The starting design, an antibody Fv, sat against the strands and an acidic loop of an EfeO-type cupredoxin-like domain-containing protein from an unclassified Methylocystis. All structures and outcomes here were computed, and none was tested experimentally.

Target: MIFGTKLSLRAYVLAALAASTPLSAEDVAEVSIQNSAFEPADVNVKSGTRVLFHNKDQVPHSIVGETGGREIFRSPDQVGEEETYAVVLSNIGEVNYYCGVHPGMKGKISVSK

Starting design: VH: QVQLVQSGAEVKKPGSSVKVSCKASGGDFSMYAISWVRQAPGQGLEWMGWILPFRDKTNYAQKFQGRVIITADESSNTAYMELNSLKSEDTAVYYCAKPSGVTILGSGVKIVLMFRIWGQGTMVTVSS VL: DIVLTQTPLSLPVSLGDQASISCRSSQSLLDSKGNTWLHWYLQKPGQSPKLLIYKVSRRYSGVPDRFSGSGSGTDFTLKISRVEAEDLGVYFCSQDTNDNGATFGAGTKLELK

This is the structural model for those sequences.
């Protein structure tokens, strides 16, 4: 009896038991931005996973992702303290990402099947 | 550059229900937590609850439990607040607002309730 | 629920005056990670509220430096060093310390004498 709960639900549901796994844990990867660093800097996700960046620094940051030098995504220029930015990555491969203001802040997202 | 636009003013009779809409533009609507806050004439602000469309997760203020239903429609980027069993003291301006960040921790959700973006407000008047 | 008590409820001023608004919480707003979740909003006549100060003392983007917030634990203050006409309106403190939602103070109306 899995249905009712899973609808892209963007979330949910439990039943008596171990019948449903937490969908949310498998469809979101969180990256914190703190002390001018991405934590974790390197993430491995399955295709279609949402990567959620959360800025915990007082200064604003941005997130720019590239593959082969080509921009794949770009957050607003200022993701402020306690704000989040999310991106869904479906193409298999690697995305190198960095902060547009602080080029030494960088990491990698590996997207697999 | 997120904007929130609400439905127009409503006049309702006691005992009826009202459903206010809040259409969002810009950004990733699935990851917006949309919160509802009301303000009675000449009074302060009351938080009513929020929805995160991702996972269809809701949280309601205890005062409104059982009377408020907050929903979202991702296909139209619209959140709704329905308040049932209306009384004259429910006369207020109803705001939708976007809180700050979202944290996903396993199956849990934490929302930072600092309201950076507000809709224009919807006046709901409850009178016989 | 955490109750926020603002004083005064009405604050008559002349332009150029310093203004000081108090917000007192029924319990500490300091969380286990050292964050204090106390915020200030300004609502000008006929407008929606606008975020002014967050986490006690952080000015939101575009807020003039004549606004400052201070305090800790249960006692907080918003100060305006030089009141200008555009500062008139109602000031609300708010908190979201627990995962039980947000609460607001009753408001302080800043108005001309």
């Amino acid at each position: 009896m899995i249905f009712g709960t899973k609808l892209s639900l963007r979330a949910y549901v439990l039943a008596a038991l171990a019948a449903s796994t937490p969908l949310s844990a498998e469809d979101v990867a969180e990256v914190s931005i703190q002390n001018s660093a991405f934590e974790p800097a390197d993430v491995n996700v399955k295709s279609g996973t949402r990567v959620l960046f959360h800025n915990k620094d007082q200064v604003p940051h941005s997130i720019v992702g590239e593959t082969g030098g080509r921009e794949i995504f770009r957050s607003p220029d200022q993701v402020g303290e306690e704000e989040t930015y999310a991106v869904v990555l479906s193409n298999i491969g690697e995305v190198n990402y960095y902060c547009g203001v602080h080029p030494g802040m960088k990491g990698k997202i590996s997207v697999s099947k | 550059q997120v904007q929130l636009v609400q439905s127009g003013a409503e006049v309702k009779k006691p005992g009826s229900s009202v459903k206010v809409s809040c259409k969002a533009s810009g950004g990733d609507f699935s990851m917006y937590a949309i919160s509802w806050v009301r303000q009675a004439p000449g009074q302060g602000l009351e938080w009513m609850g929020w929805i995160l469309p991702f996972r269809d997760k809701t949280n309601y203020a205890q005062k409104f439990q059982g009377r408020v239903i907050i929903t979202a429609d991702e296909s139209s980027n619209t959140a709704y607040m329905e308040l049932n069993s209306l009384k004259s003291e429910d006369t207020a301006v109803y705001y939708c607002a976007k809180p700050s960040g979202v944290t996903i921790l396993g199956s849990g959700v934490k929302i930072v309730l600092m309201f950076r973006i507000w809709g224009q407000g919807t006046m709901v008047t409850v009178s016989s | 629920d955490i109750v926020l008590t603002q004083t005064p409820l009405s604050l008559p001023v002349s332009l150029g005056d310093q203004a000081s608004i108090s917000c007192r919480s029924s319990q500490s707003l300091l969380d286990s990670k050292g964050n204090t979740w106390l915020h200030w909003y300004l609502q000008k006549p006929g407008q929606s509220p606008k975020l002014l100060i967050y986490k006690v003392s952080r000015r939101y983007s575009g807020v003039p430096d004549r606004f400052s917030g201070s305090g800790s634990g249960t006692d907080f203050t918003l100060k305006i060093s030089r009141v200008e006409a555009e500062d008139l309106g109602v000031y609300f403190c708010s908190q979201d310390t627990n995962d039980n939602g947000a609460t607001f103070g009753a408001g302080t109306k800043l108005e001309l004498k």

Binder residues are marked VH or VL and numbered sequentially along each chain; unmarked residues belong to the target. CDR-H1 lay against Arg50, CDR-H2 against Asp27, and CDR-H3 across the strands, while CDR-L2 met Glu81 and Glu82.

The first trial combined VH Arg55Phe, at a CDR-H2 residue salt-bridged to Asp27, with VH Gly101Asp, at a CDR-H3 residue whose backbone hydrogen-bonded to that of Glu82. The predicted consequence was greatly weakened binding. No reliable pose emerged, perhaps because the pair removed a favorable charge and set a repulsive one beside Glu82.

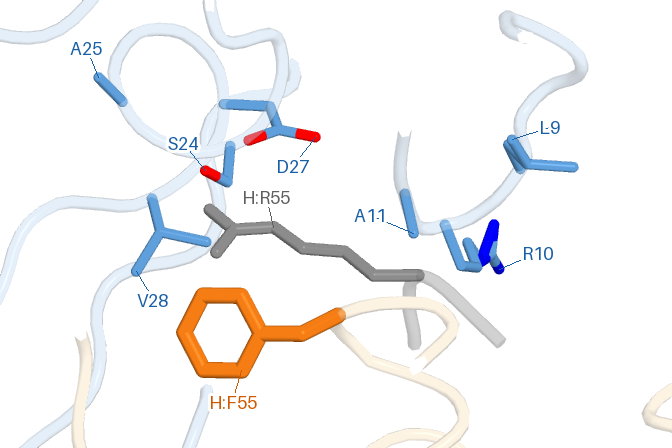
VH Arg55Phe laid onto the earlier pose near Ser24 and Asp27, with the old side chain gray, the new orange and target residues blue. Here and below, any dashes link polar atoms that lie close in one sampled model; some don't hold up in repeat predictions, and the text doesn't count them.

The next trial altered CDR-H3 with VH Ser107Trp and VH Val112Pro. The serine had no lasting target contact, and the valine grazed Glu82. The complex was predicted to be far looser than the starting one. Its geometry was uncertain, but proline's constraint or tryptophan's bulk may have distorted the loop.

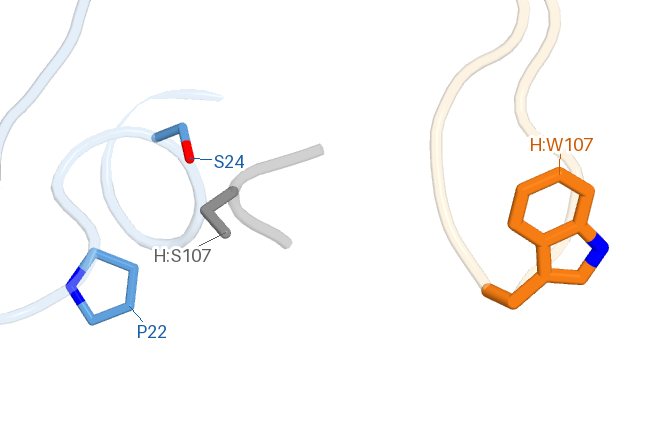
VH Ser107Trp laid onto the earlier pose near Pro22 and Ser24.

VH Gly101Ser was then paired with the framework substitution VL Trp37Tyr, both at residues touching Glu82. This variant was expected to bind far less tightly, and could not be placed with confidence. Both glycine replacements had now fared poorly, suggesting little room for a side chain, although neither was isolated.

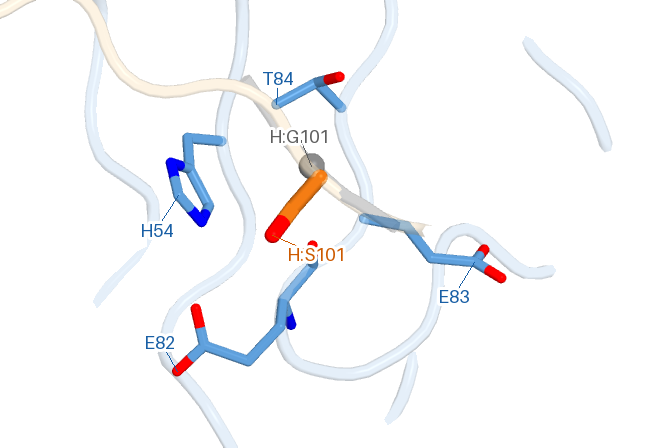
VH Gly101Ser laid onto the earlier pose near His54 and Glu82.

VH Arg55His revisited the partner of Asp27, alongside VH Thr103Tyr, where threonine hydrogen-bonded to His54. The variant was predicted to associate less readily. The histidine hydrogen-bonded to Asp27, while the tyrosine leaned on His54 and Lys56 and hydrogen-bonded to Glu82. These contacts possibly failed to repay the lost salt bridge, histidine being mostly uncharged.

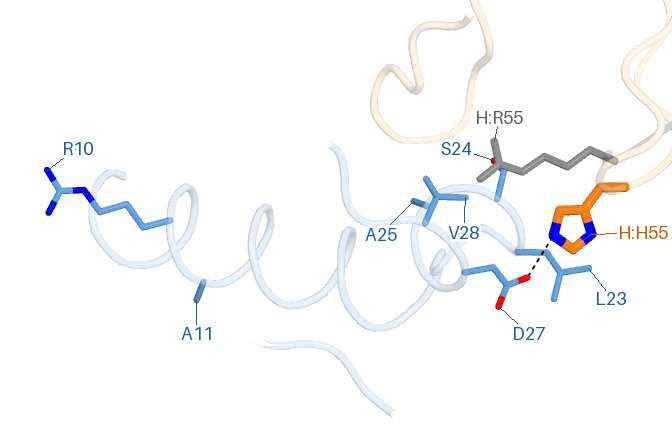
VH Arg55His near Leu23, Ser24 and Asp27.

VH Phe54Leu and VH Ile104Thr changed two residues resting on Val28; the phenylalanine also touched Asp27, and the isoleucine's backbone hydrogen-bonded to Glu30. The modelled consequence was weakened binding. The pose shifted, the leucine lay against Arg50, the threonine made only glancing contact, and VH Arg55 lost its salt bridge. Reduced hydrophobic cover of Val28 may have allowed the slip.

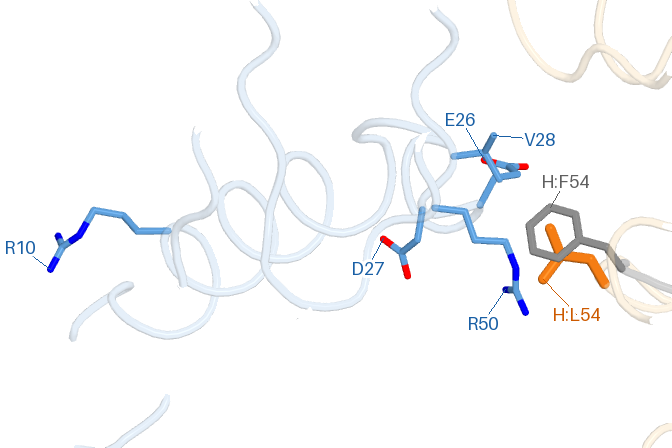
VH Phe54Leu near Asp27, Val28 and Arg50.

VH Val102Ile enlarged a residue that brushed Glu30, Leu52, His54 and Thr84, while VL Asp96Asn changed a CDR-L3 residue without steady contact. The predicted complex was about as tight as the starting one. The isoleucine packed against Leu52 and hydrogen-bonded through its backbone to His54, so either branched side chain apparently fitted. Neither substitution was retained.

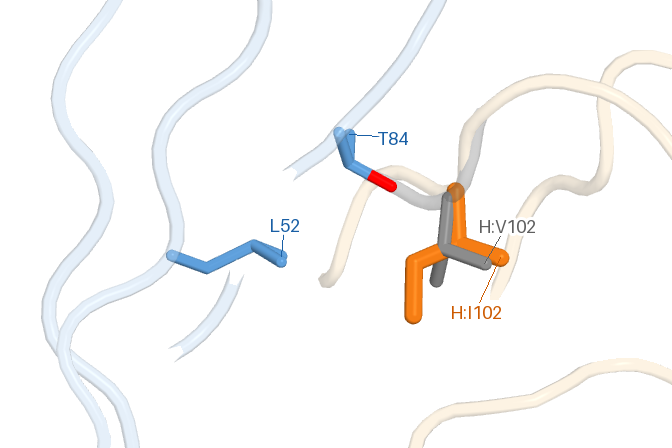
VH Val102Ile near Leu52 and Thr84.

VH Asp28Leu and VH Arg116Lys replaced the salt-bridge partners of Arg50 and Glu83, respectively. The variant was expected to bind about as tightly as the starting design. The lysine kept the Glu83 bridge but lacked arginine's hydrogen bond to the Glu81 backbone. The leucine settled on Ala86 and Val88, perhaps offsetting the lost charge pair. The starting design remained the current lead.

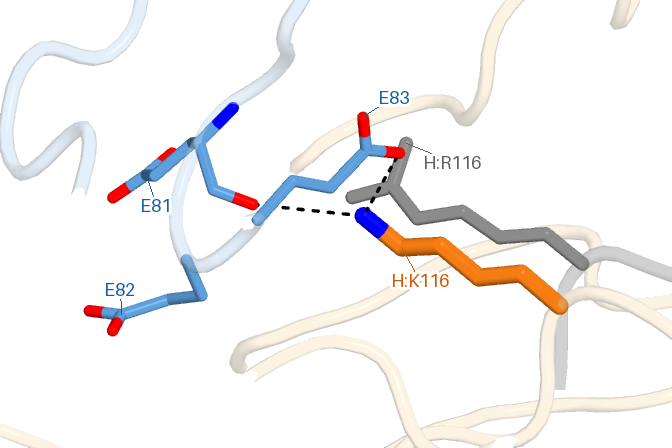
VH Arg116Lys near Glu81, Glu82 and Glu83.

VH Val112Ile and VH Met114Ile changed two CDR-H3 residues that only skimmed the acidic loop. This variant was predicted to associate more readily and became the current lead. The isoleucines packed against His54 and Glu82, respectively. VH Gly101 gave up its backbone bond, while VH Ser100 gained hydrogen bonds to the backbones of Glu82 and Thr84. Together, the branched side chains probably seated the loop more snugly.

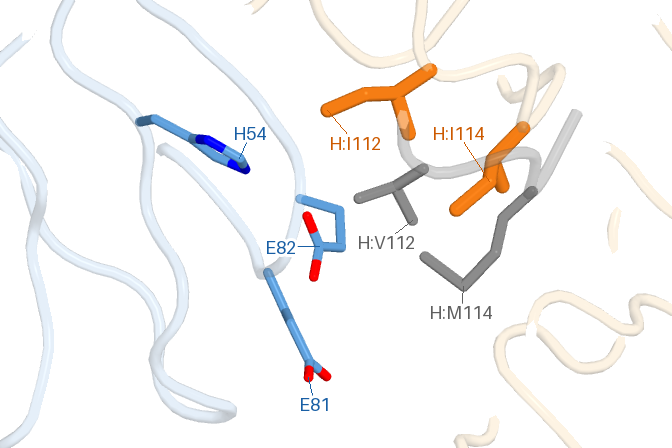
VH Val112Ile and VH Met114Ile near His54, Glu81 and Glu82.

VH Ser30Ala in CDR-H1 and VL Gly101Arg in CDR-L3 involved residues with no persistent target contact. The predicted consequence was strengthened binding, and both were carried forward. The alanine just reached Arg50, and the arginine found no partner. VH Thr103 gained packing against His54, while VH Met31 left Ala86. These small changes did not explain the gain.

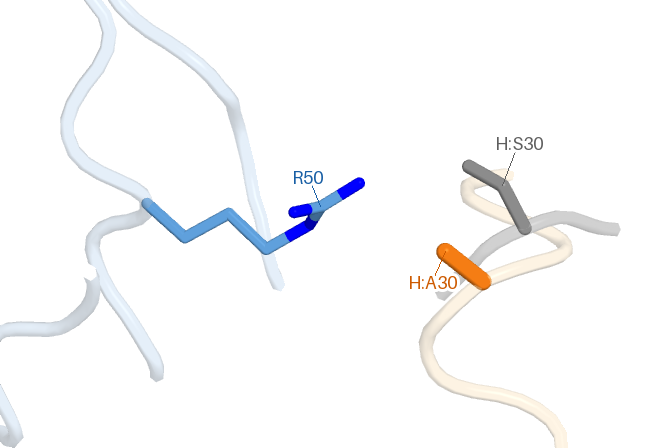
VH Ser30Ala near Arg50.

VH Ile114Glu altered a residue now lightly touching Glu82, and VL Tyr54Asp one that lay against and hydrogen-bonded to Glu81. The modelled complex was far looser than with the current lead. No dependable pose was found; two added carboxylates would plausibly repel this glutamate-rich loop.

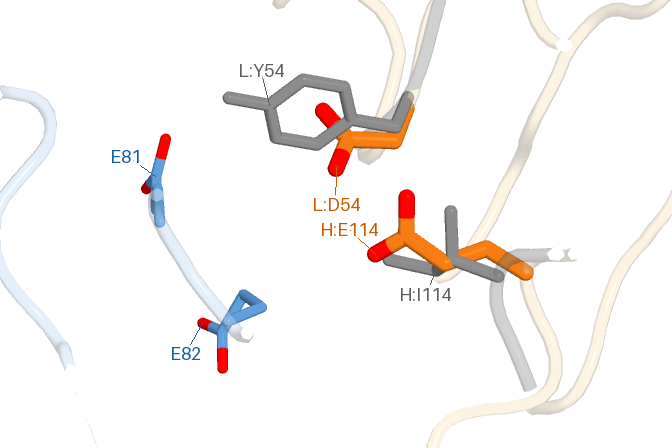
VL Tyr54Asp and VH Ile114Glu laid onto the earlier pose near Glu81 and Glu82.

VH Met31Lys changed a residue nestled against Arg50 and Leu52, and VH Ile112Tyr one against His54 and Glu82. The variant was expected to bind much less tightly than the current lead, and its placement was unresolved. Lysine may have repelled Arg50, or tyrosine overfilled a space suited to valine or isoleucine.

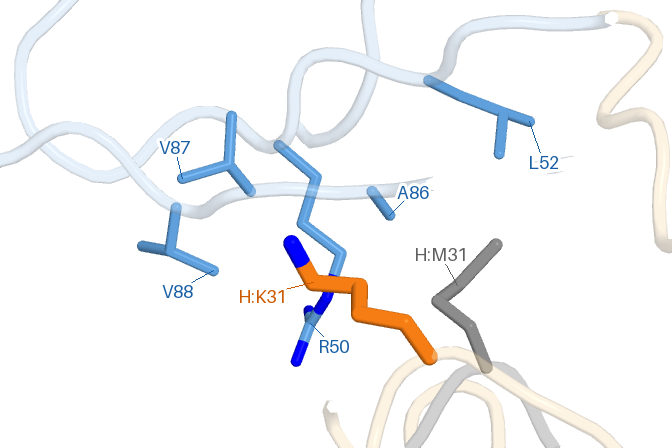
VH Met31Lys laid onto the earlier pose near Arg50, Leu52 and Ala86.

VH Phe54Leu returned, again replacing the ring against Asp27 and Val28, now with VH Leu105Asn at a CDR-H3 position lacking steady contact. The variant was predicted to associate more readily and became the current lead. The leucine grazed Val28 and Arg50, and the asparagine stayed free. VH Thr103 gained packing on Glu30 as VH Ile104 lost its backbone bond there. The contacts offered no clear reason, but the result cast suspicion on VH Ile104Thr for the earlier setback, though the backgrounds differed.

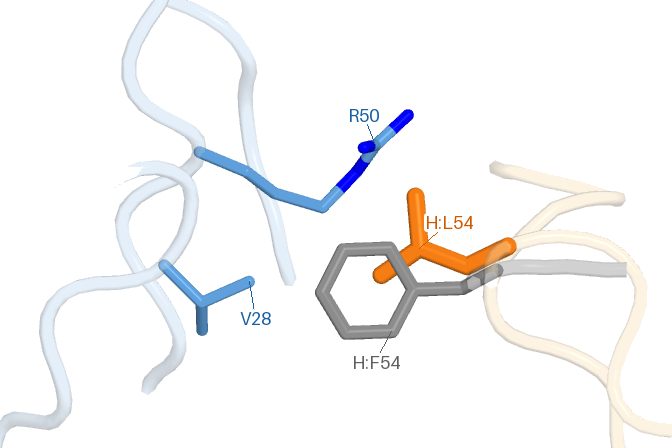
VH Phe54Leu near Val28 and Arg50, with the old binder laid onto the new pose.

VH Ser100Asp and VL Tyr54Phe removed hydroxyls from residues hydrogen-bonded to the Glu82 backbone and to Glu81, respectively. The computed consequence was sharply weakened binding. With no trustworthy pose, lost hydrogen bonds and added negative charge were both plausible causes.

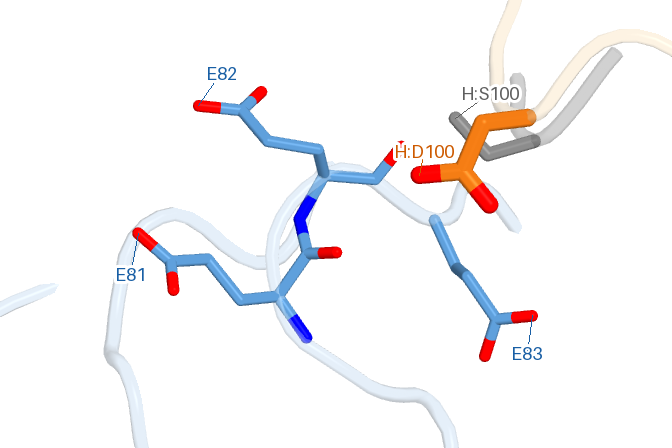
VH Ser100Asp laid onto the earlier pose near Glu81, Glu82 and Glu83.

VH Asp28Trp was combined with VH Arg116Lys, again changing the partners of Arg50 and Glu83. The complex was predicted to be far looser than with the current lead. The lysine preserved arginine's contacts, whereas the tryptophan found no stable partner. The likelier cause was therefore losing the Arg50 bridge without the packing that leucine had supplied.

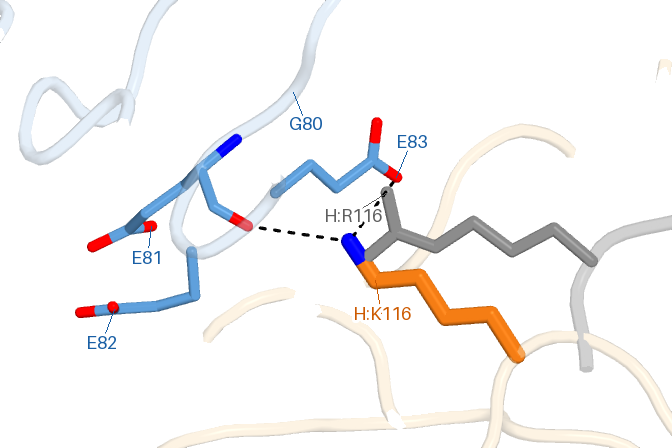
VH Arg116Lys near Glu81, Glu82 and Glu83.

VH Asp28Ile and VH Arg55His replaced the residues salt-bridged to Arg50 and Asp27. This variant was expected to bind far less tightly than the current lead. The isoleucine rested on Ala86 and Val87, and the histidine touched Leu23 and hydrogen-bonded to Asp27. Such contacts apparently could not make up for losing both charge pairs.

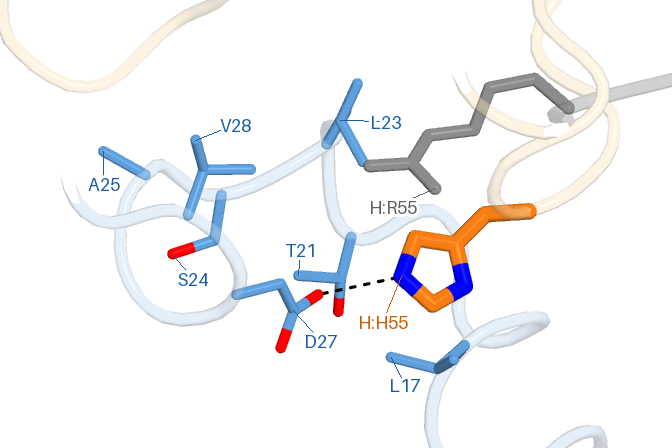
VH Arg55His near Leu23 and Asp27.

VH Arg55Ser shortened the partner of Asp27, while VH Ser100Asn enlarged the residue bonded to the Glu82 and Thr84 backbones. The variant was predicted to associate much less readily than the current lead. The new serine touched Leu23 instead of Asp27. The asparagine kept the Thr84 bond but merely packed against Glu82 and Glu83, and VH Thr103 lost its packing. Either missing polar contact could have contributed.

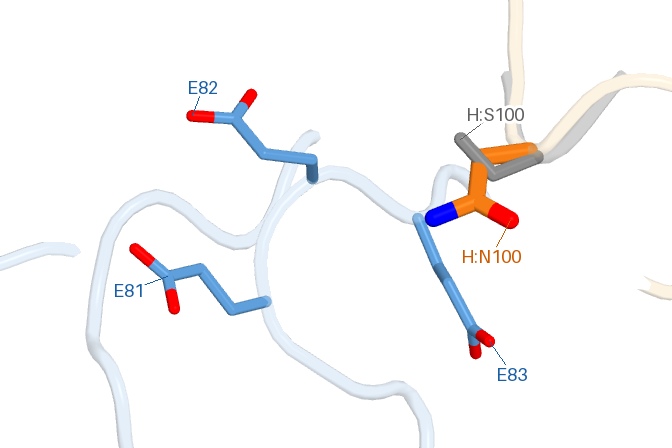
VH Ser100Asn near Glu81, Glu82 and Glu83, with the old binder laid onto the new pose.

The best design overall carried VH Ser30Ala, VH Phe54Leu, VH Leu105Asn, VH Val112Ile, VH Met114Ile and VL Gly101Arg. It was predicted to bind far better than the start, with moderate confidence in its interface.

Final design: VH: QVQLVQSGAEVKKPGSSVKVSCKASGGDFAMYAISWVRQAPGQGLEWMGWILPLRDKTNYAQKFQGRVIITADESSNTAYMELNSLKSEDTAVYYCAKPSGVTINGSGVKIILIFRIWGQGTMVTVSS VL: DIVLTQTPLSLPVSLGDQASISCRSSQSLLDSKGNTWLHWYLQKPGQSPKLLIYKVSRRYSGVPDRFSGSGSGTDFTLKISRVEAEDLGVYFCSQDTNDNRATFGAGTKLELK

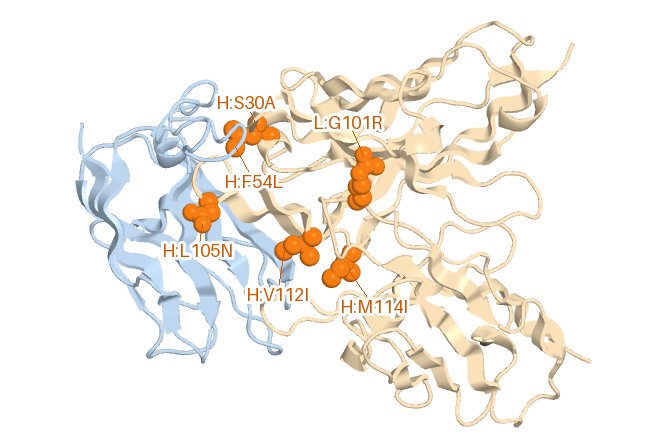
The final complex, with the target pale blue, the binder pale orange and side chains that differ from the start as orange spheres.

The predictions favored positive charge and hydrogen-bond donors facing the target's acids. VH Arg55 paired with Asp27, and every variant replacing it fared worse. VH Arg116 met Glu83, where lysine could also form the bridge. VL Lys55, VL Arg58, VL Tyr54 and VL Trp37 surrounded Glu81 and Glu82, while VH Asp28 countered Arg50.

Along the strands, the predictions favored small residues at VH 100 and 101, with serine bonding to the target backbone, and moderately sized nonpolar ones nearby: VH Met31 on Leu52, VH Ile104 on Val28, and VH Ile112 with VH Ile114 toward His54 and Glu82. They disfavored variants with new carboxylates near the acidic loop, lysine beside Arg50, proline or tyrosine at VH 112, or loss of the VL Tyr54 hydroxyl. Because substitutions always came in pairs, each individual preference remained an inference.